Tuning a nanobody against a tetratricopeptide repeat protein

Our target is a tetratricopeptide repeat protein from Planctomycetaceae: MAAEDQIYDEALKLKEAGDIEAAVAKWFEGIELNPNHAITHSALAVHLHRLGRKEEAVKHAKRVTEIEPNDAFSFTQLSVICQRCGLIPEAEEAMARAHMISGHRH

Our starting binder is a nanobody of 124 residues: QVQLVESGGGLVQAGGSLRLSCAASGRTSSIVVMGWFRQAPGKEREFVAAIIWEDGITYYADSVKGRFTISRDNAKNTVYLQMNSLKPEDTAVYYCAAAVILYRFGTREGYRYWGQGTQVTVSS

A model of the two together, with the target as the first chain:
């Protein structure tokens, strides 16, 4: 089991205990260890938005699309985060990309 | 922790309809996505539908698009699956699931909490 997976699980427990700031701090420790840990970026996107850190939230959602560019759900997440942050044209572009990826499935 | 309880399953003839319900309790403020999965005998549990809790945005497996509708009642912490035009191949145990992050919610790995399931049987 990779150390960043253990860190992710610890952060999730903090989130579920209601301590969002501690959870975010712990997820950042995980990103320092593995900058390509997609699930941690996804968790950061959601929770940074909850803390009012909207530009950072969008950055992490974009990072997931870079790590997993062929997963339609990575662009769906980006669309949701952008919409929550008031970035409507960006949200529409991300959703269109998600649909394009789904349309290329065999 | 979060507890999920499904209801509404049963036996129905092909072409018929059923509505499934899933009530969430406990620390429900941690929920980000609610979803439905199903498992037919001898098969892997497969994605059916999901709804992003705060936004109401929905997603469906191709096999159920146009026939199934997922919806939510935020005041009751409840998600519904309206299943129309049912086919024998829809026969399965249906599981409610909750995700606490917005990640891979079209697969079971994206979900942390699971209900016990409710049987849906569609006779020809």
């Amino acid at each position: 089991m990779a150390a960043e997976d253990q860190i992710y699980d610890e952060a999730l427990k903090l989130k579920e205990a209601g301590d969002i700031e501690a959870a975010v701090a712990k997820w950042f420790e995980g990103i320092e260890l593995n900058p390509n840990h997609a699930i941690t970026h996804s968790a950061l996107a959601v929770h940074l938005h909850r803390l009012g850190r909207k530009e950072e939230a969008v950055k992490h959602a974009k990072r997931v699309t870079e790590i997993e560019p062929n997963d339609a759900f990575s662009f769906t997440q980006l669309s949701v985060i952008c919409q929550r942050c008031g970035l409507i044209p960006e949200a529409e572009e991300a959703m269109a990309r998600a649909h394009m990826i789904s349309g290329h499935r065999h | 922790q979060v507890q999920l309880v499904e209801s509404g399953g049963g036996l129905v003839q092909a072409g018929g309809s059923l509505r499934l319900s899933c009530a969430a309790s406990g620390r429900t403020s941690s929920i980000v996505v609610m979803g439905w999965f199903r498992q037919a005998p001898g098969k892997e549990r497969e994605f059916v539908a999901a709804i992003i809790w705060e936004d109401g945005i929905t997603y469906y497996a191709d096999s159920v698009k146009g026939r199934f509708t997922i919806s939510r009642d935020n005041a009751k912490n409840t998600v519904y699956l309206q299943m129309n035009s049912l086919k024998p191949e829809d026969t399965a145990v249906y599981y409610c699931a909750a995700a606490v992050i917005l990640y891979r919610f079209g697969t079971r790995e994206g979900y942390r909490y699971w209900g016990q399931g409710t049987q849906v049987t569609v006779s020809s």

The site is mostly helical, and we number residues sequentially along each chain. The binder's CDR3 loop lies across target residues L12, I39, A43, F73, T76 and V80, a largely nonpolar surface. Around it sit the target's charges: K15, E16 and E68 meet CDR3, and R84 pairs with E54 and D55 of CDR2. CDR1 adds hydrogen bonds along the target's K15 to A17.

Every structure here is computed, and every effect comes from a model's assessment of the predicted interface, with nothing measured. Each mutant is built on the best design so far, which we call the working design, and is compared with it.

1. The binder with I52V is predicted to underperform the working design. In CDR2, I52 rests against the target's V80, and valine keeps that contact. It is one carbon smaller, so it may fill the space less well, though the contacts alone don't explain the loss.

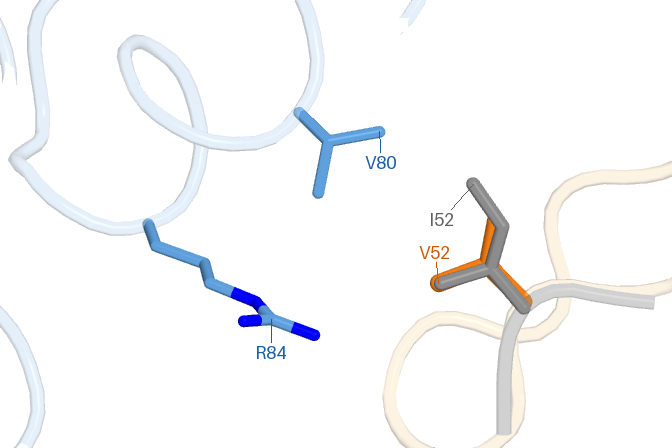
I52V beside target V80 and R84, with the old side chain in gray, the new one in orange and target residues in blue. Dashes in these pictures mark polar contacts in a single prediction; the discussion ignores those that don't recur across predictions.

2. Introduce F105Y and what you get is a decline in predicted binding. The phenylalanine, in CDR3, lies against the target's F73 and T76, while the tyrosine cannot be placed reliably. Its added hydroxyl may be hard to accommodate in the interface as it stands, so we keep F105.

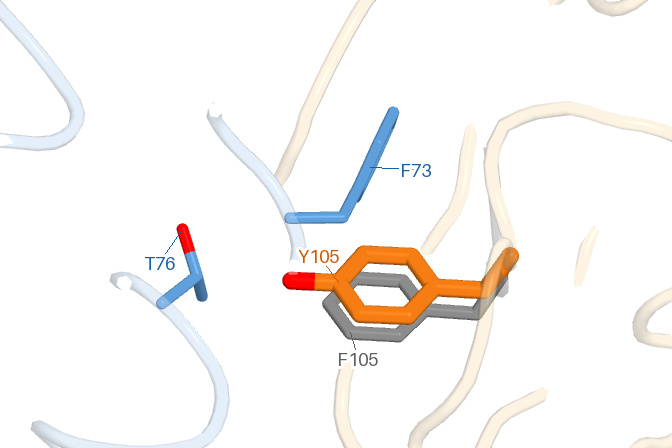
F105Y beside target F73 and T76.

3. A flag on S30Y/G106A: the model points to a large affinity loss. S30 in CDR1 makes a backbone hydrogen bond to the target's K15, and G106 in CDR3 just grazes the target's F73. Neither replacement has a well-defined position. Both add bulk, so crowding is plausible, but we can't tell which substitution is responsible.

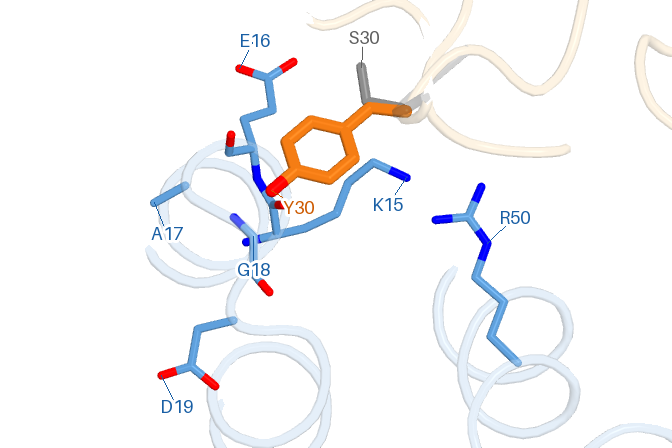
S30Y laid onto the earlier design's pose, near target K15, E16, A17 and R50.

4. Think of I52L as a downgrade to predicted binding. Leucine has the same size as isoleucine but branches farther from the backbone, and the contact with the target's V80 gives way to an uncertain placement. Since valine also loses, both size and shape seem to matter here in the starting design.

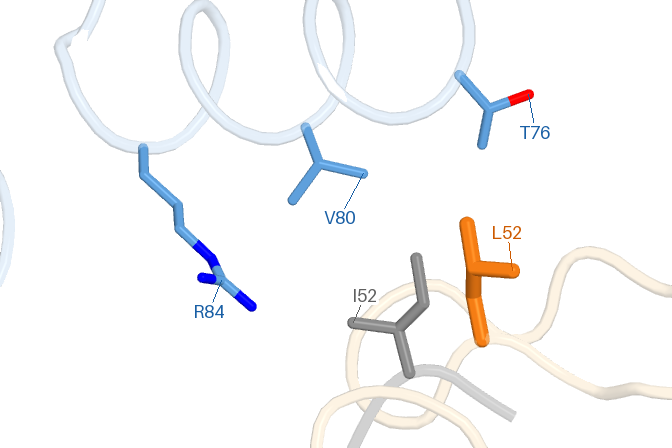
I52L with target T76, V80 and R84.

5. The modeled complex suggests that D55N/Y103F greatly loosens binding. The binder's D55 forms a salt bridge with the target's R84. Y103, in CDR3, nestles against target A38, I39, S42 and E68, and hydrogen bonds to that glutamate. The mutant gives up a charge and a hydroxyl together, and neither new residue is placed with confidence. Either missing polar interaction could account for the result.

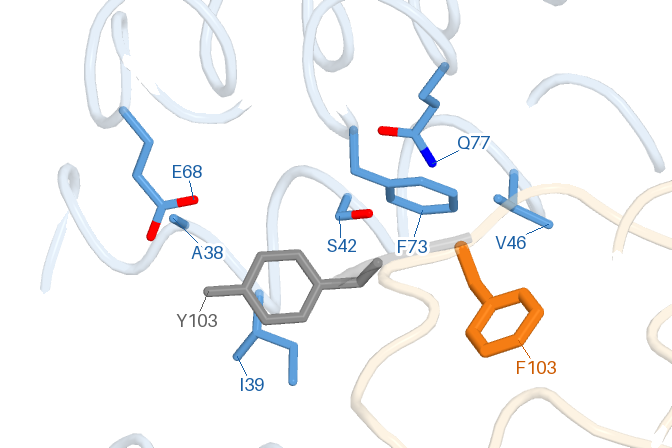
Y103F among target residues including A38, I39, S42 and E68.

6. The binder with Y59F roughly matches the working design in predicted binding. Y59, in CDR2, leans on the target's T76; phenylalanine keeps that contact and also reaches the target's M95. The hydroxyl looks dispensable, but removing it brings no clear benefit, so tyrosine stays.

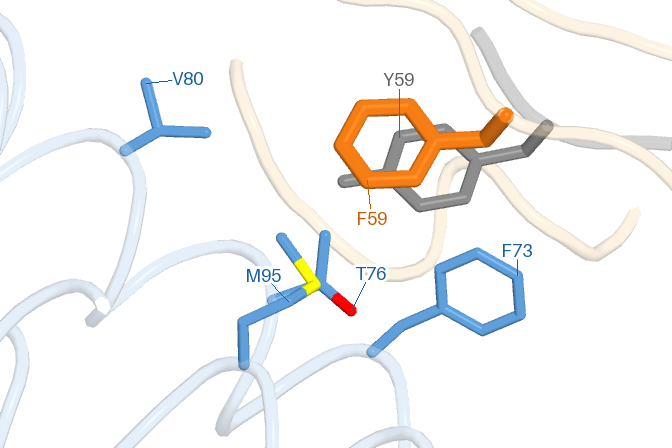
Y59F with target F73, T76, V80 and M95.

7. Introduce R104G/F105M and you get a steep decline in predicted binding. In the working design, R104 pairs with the target's E68, and F105 covers target F73 and T76. The model is unsure where either replacement sits. Glycine removes the charge and may make CDR3 floppier, while methionine trades a flat ring for a flexible chain. We can't separate their costs.

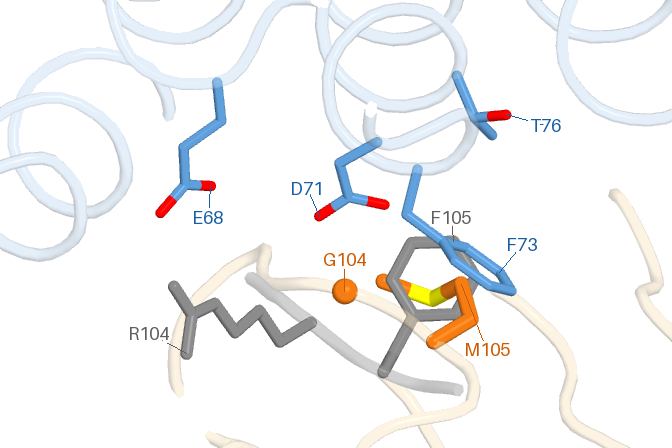
R104G/F105M laid onto the earlier design's pose, with target E68, D71, F73 and T76.

8. A flag on Y59N: a predicted loss of affinity. Where tyrosine meets the target's T76, asparagine finds no dependable position. Given that phenylalanine is tolerated, a reasonable reading is that a short, strongly polar amide suits this patch poorly.

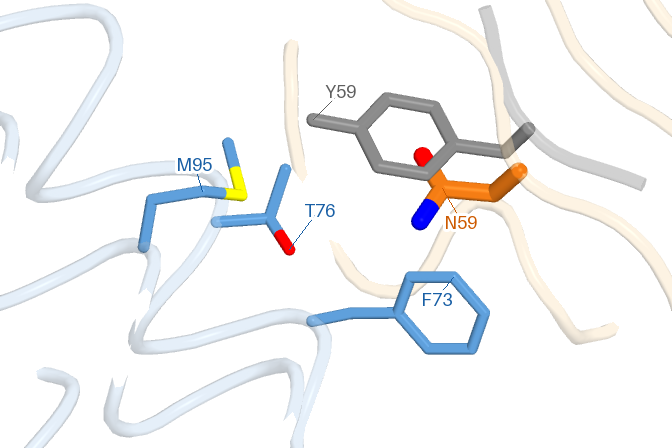
Y59N near target F73, T76 and M95.

9. Think of V32E as a major upgrade to predicted binding. V32, in CDR1, only brushes the target's K15, V46 and R50. Glutamate reaches farther and forms salt bridges with both K15 and R50. Giving those positive charges a partner probably explains the gain, which comes even though the binder's I52 loses its contact with the target's V80. We carry E32 forward in the working design.

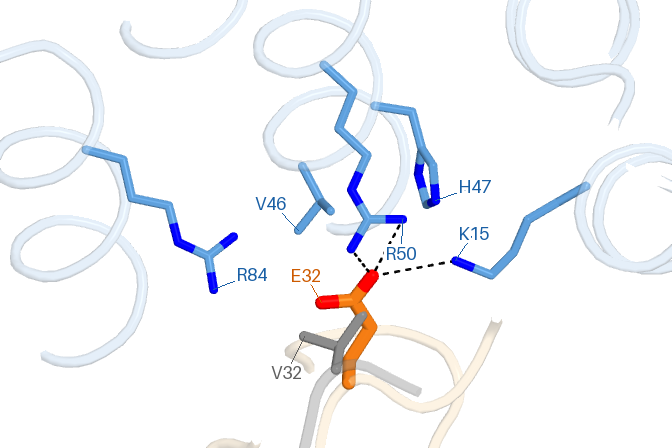
V32E with target K15, V46, H47, R50 and R84.

10. The modeled complex suggests that Y59T leaves binding about where it is. In the new working design, Y59 sits against target F73 and T76. Threonine scarcely reaches F73, and a salt bridge from the binder's R104 to the target's D71 also disappears. The contacts don't explain why this costs so little, but a ring at position 59 appears unnecessary, at least with E32 present. We keep Y59.

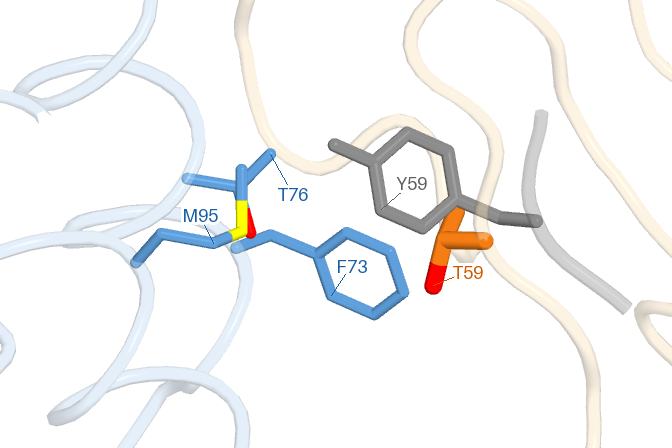
Y59T near target F73, T76 and M95.

11. The binder with L102M/F105Y is predicted to outbind the working design. In CDR3, methionine retains leucine's contacts with target V46, Q77 and V80, along with the backbone hydrogen bond to Q77, and extends to I81. Y105 stays on the target's F73 and adds a hydrogen bond to T76. Elsewhere, the binder's E54 gains a salt bridge to target R50, and its I101 exchanges target I39 for L12 and W27. Remember that F105Y alone loses in the starting design. Perhaps M102 or E32 seats the loop so that the hydroxyl finds a partner, or perhaps methionine outweighs a continuing cost. We can't assign the credit, and both substitutions go forward.

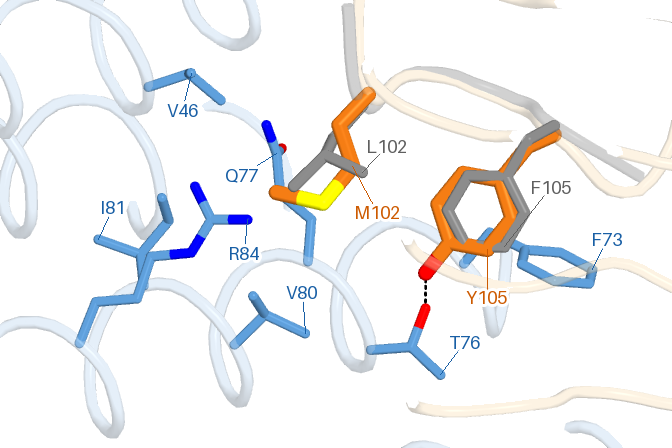
L102M/F105Y with target V46, F73, T76, Q77, V80 and I81.

12. Introduce E32V/Y103F and what you get is a sharp fall in predicted binding. The first substitution removes the salt bridges to target K15 and R50, the second removes the hydrogen bond to target E68, and both new side chains are left uncertain. Undoing V32E could be costly enough by itself, so we still haven't isolated the value of the Y103 hydroxyl.

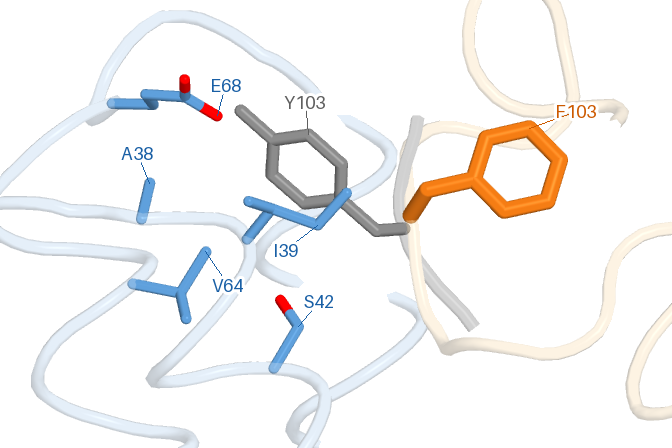
Y103F laid onto the earlier design's pose, with target A38, I39, S42, V64 and E68.

13. A flag on Y103L: a large predicted affinity loss. This time position 103 changes alone. Leucine is hydrophobic, but it has neither the ring that fits against target A38, I39 and S42 nor the hydroxyl that bonds to E68, and the model cannot settle it. This spot seems to need more than a greasy side chain.

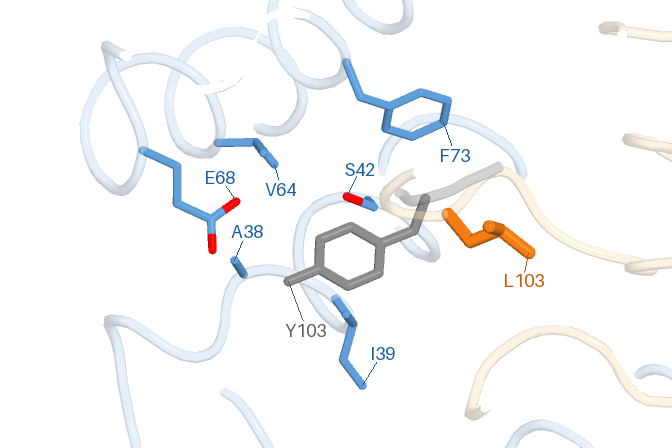
Y103L with target A38, I39, S42, E68 and F73.

14. Think of G106L as a severe downgrade to predicted binding. Glycine makes only glancing contact with the target's F73, and leucine makes no consistent target contact at all. Meanwhile F73 loses the binder's Y59 and picks up its Y103. That rearrangement hints at an indirect effect: CDR3 may need glycine's small size or backbone freedom to hold its shape.

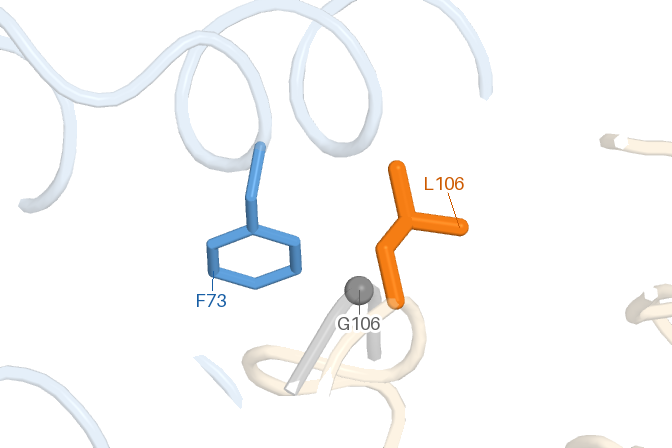
G106L beside target F73.

15. The modeled complex suggests that V100D tightens binding. V100, in CDR3, touches the target's L12 and makes a backbone hydrogen bond to K15. Aspartate replaces these with a salt bridge to K15, although it sits near the like charge of target E16. The binder's E32 now lets go of K15, pairs with target R84 and contacts V46, while its S30 gains a backbone hydrogen bond to target R50. The binder's E54 loses R50, and its I101 loses L12. The likely benefit is a better sharing of the target's positive charges among the binder's acids, and D100 joins the working design.

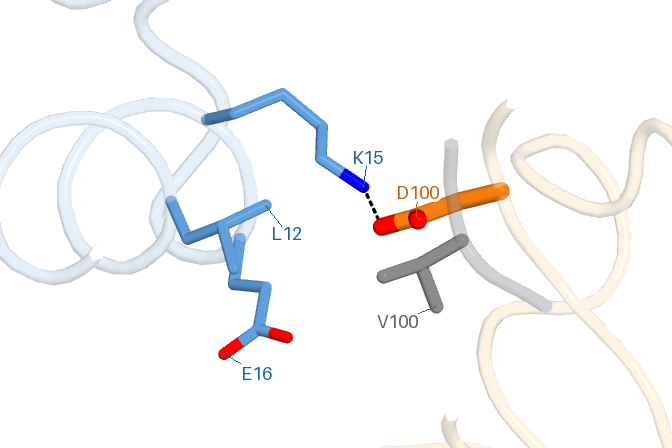
V100D with target L12, K15 and E16.

16. The binder with D55W/Y103I is predicted to underperform the working design by a wide margin. Tryptophan puts a bulky neutral ring where aspartate pairs with the target's R84, and isoleucine removes the ring and hydroxyl that meet target A38, I39, S42 and E68. Neither takes up a clear position. The result echoes Y103L, though we can't say how much D55W contributes.

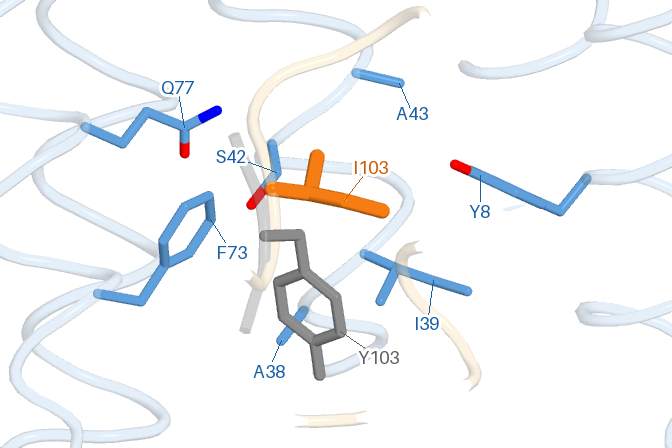
Y103I among target residues including A38, I39, S42 and A43.

The best design overall carries V32E/V100D/L102M/F105Y. Its interface is modeled with confidence, and it is predicted to bind far better than the starting nanobody.

Here is its sequence: QVQLVESGGGLVQAGGSLRLSCAASGRTSSIEVMGWFRQAPGKEREFVAAIIWEDGITYYADSVKGRFTISRDNAKNTVYLQMNSLKPEDTAVYYCAAADIMYRYGTREGYRYWGQGTQVTVSS

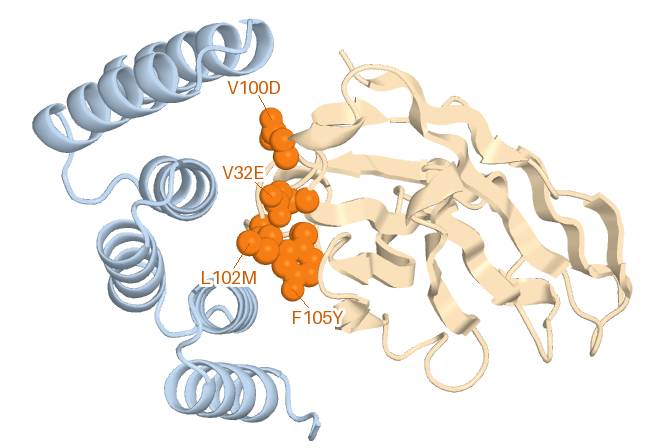
The whole final complex, with the target in pale blue, the binder in pale orange and the side chains that differ from the start as orange spheres.

So what does this target want from a binder? The predictions favor acidic side chains facing its K15, R50 and R84. Glutamate at binder position 32 gives the clearest gain and ends up pairing with R50 and R84, while the binder's D100 takes K15 and its E54 and D55 also engage R84. The target's acids have partners too: E68 pairs with the binder's R104, and E16 meets the binder's R27, R112 and Y113.

Between those charges, the predictions favor a closely fitted CDR3. That means a nonpolar I101 against target I39 and A43, and tyrosine at 103, with its ring on target A38, I39 and S42 and its hydroxyl at E68. M102, reaching target V80 and I81, and Y105, on target F73, are favored as a pair with E32 present. Binder position 59 is more forgiving, accepting phenylalanine or threonine in the designs where they are tried, though not asparagine.

Finally, the predictions argue against replacing the binder's Y103, adding bulk at G106, or swapping I52 for valine or leucine in the starting design. Mutants that remove the charge at binder position 32, 55 or 104 also fare badly. Each carries a second substitution, but keeping those charges is the cautious choice.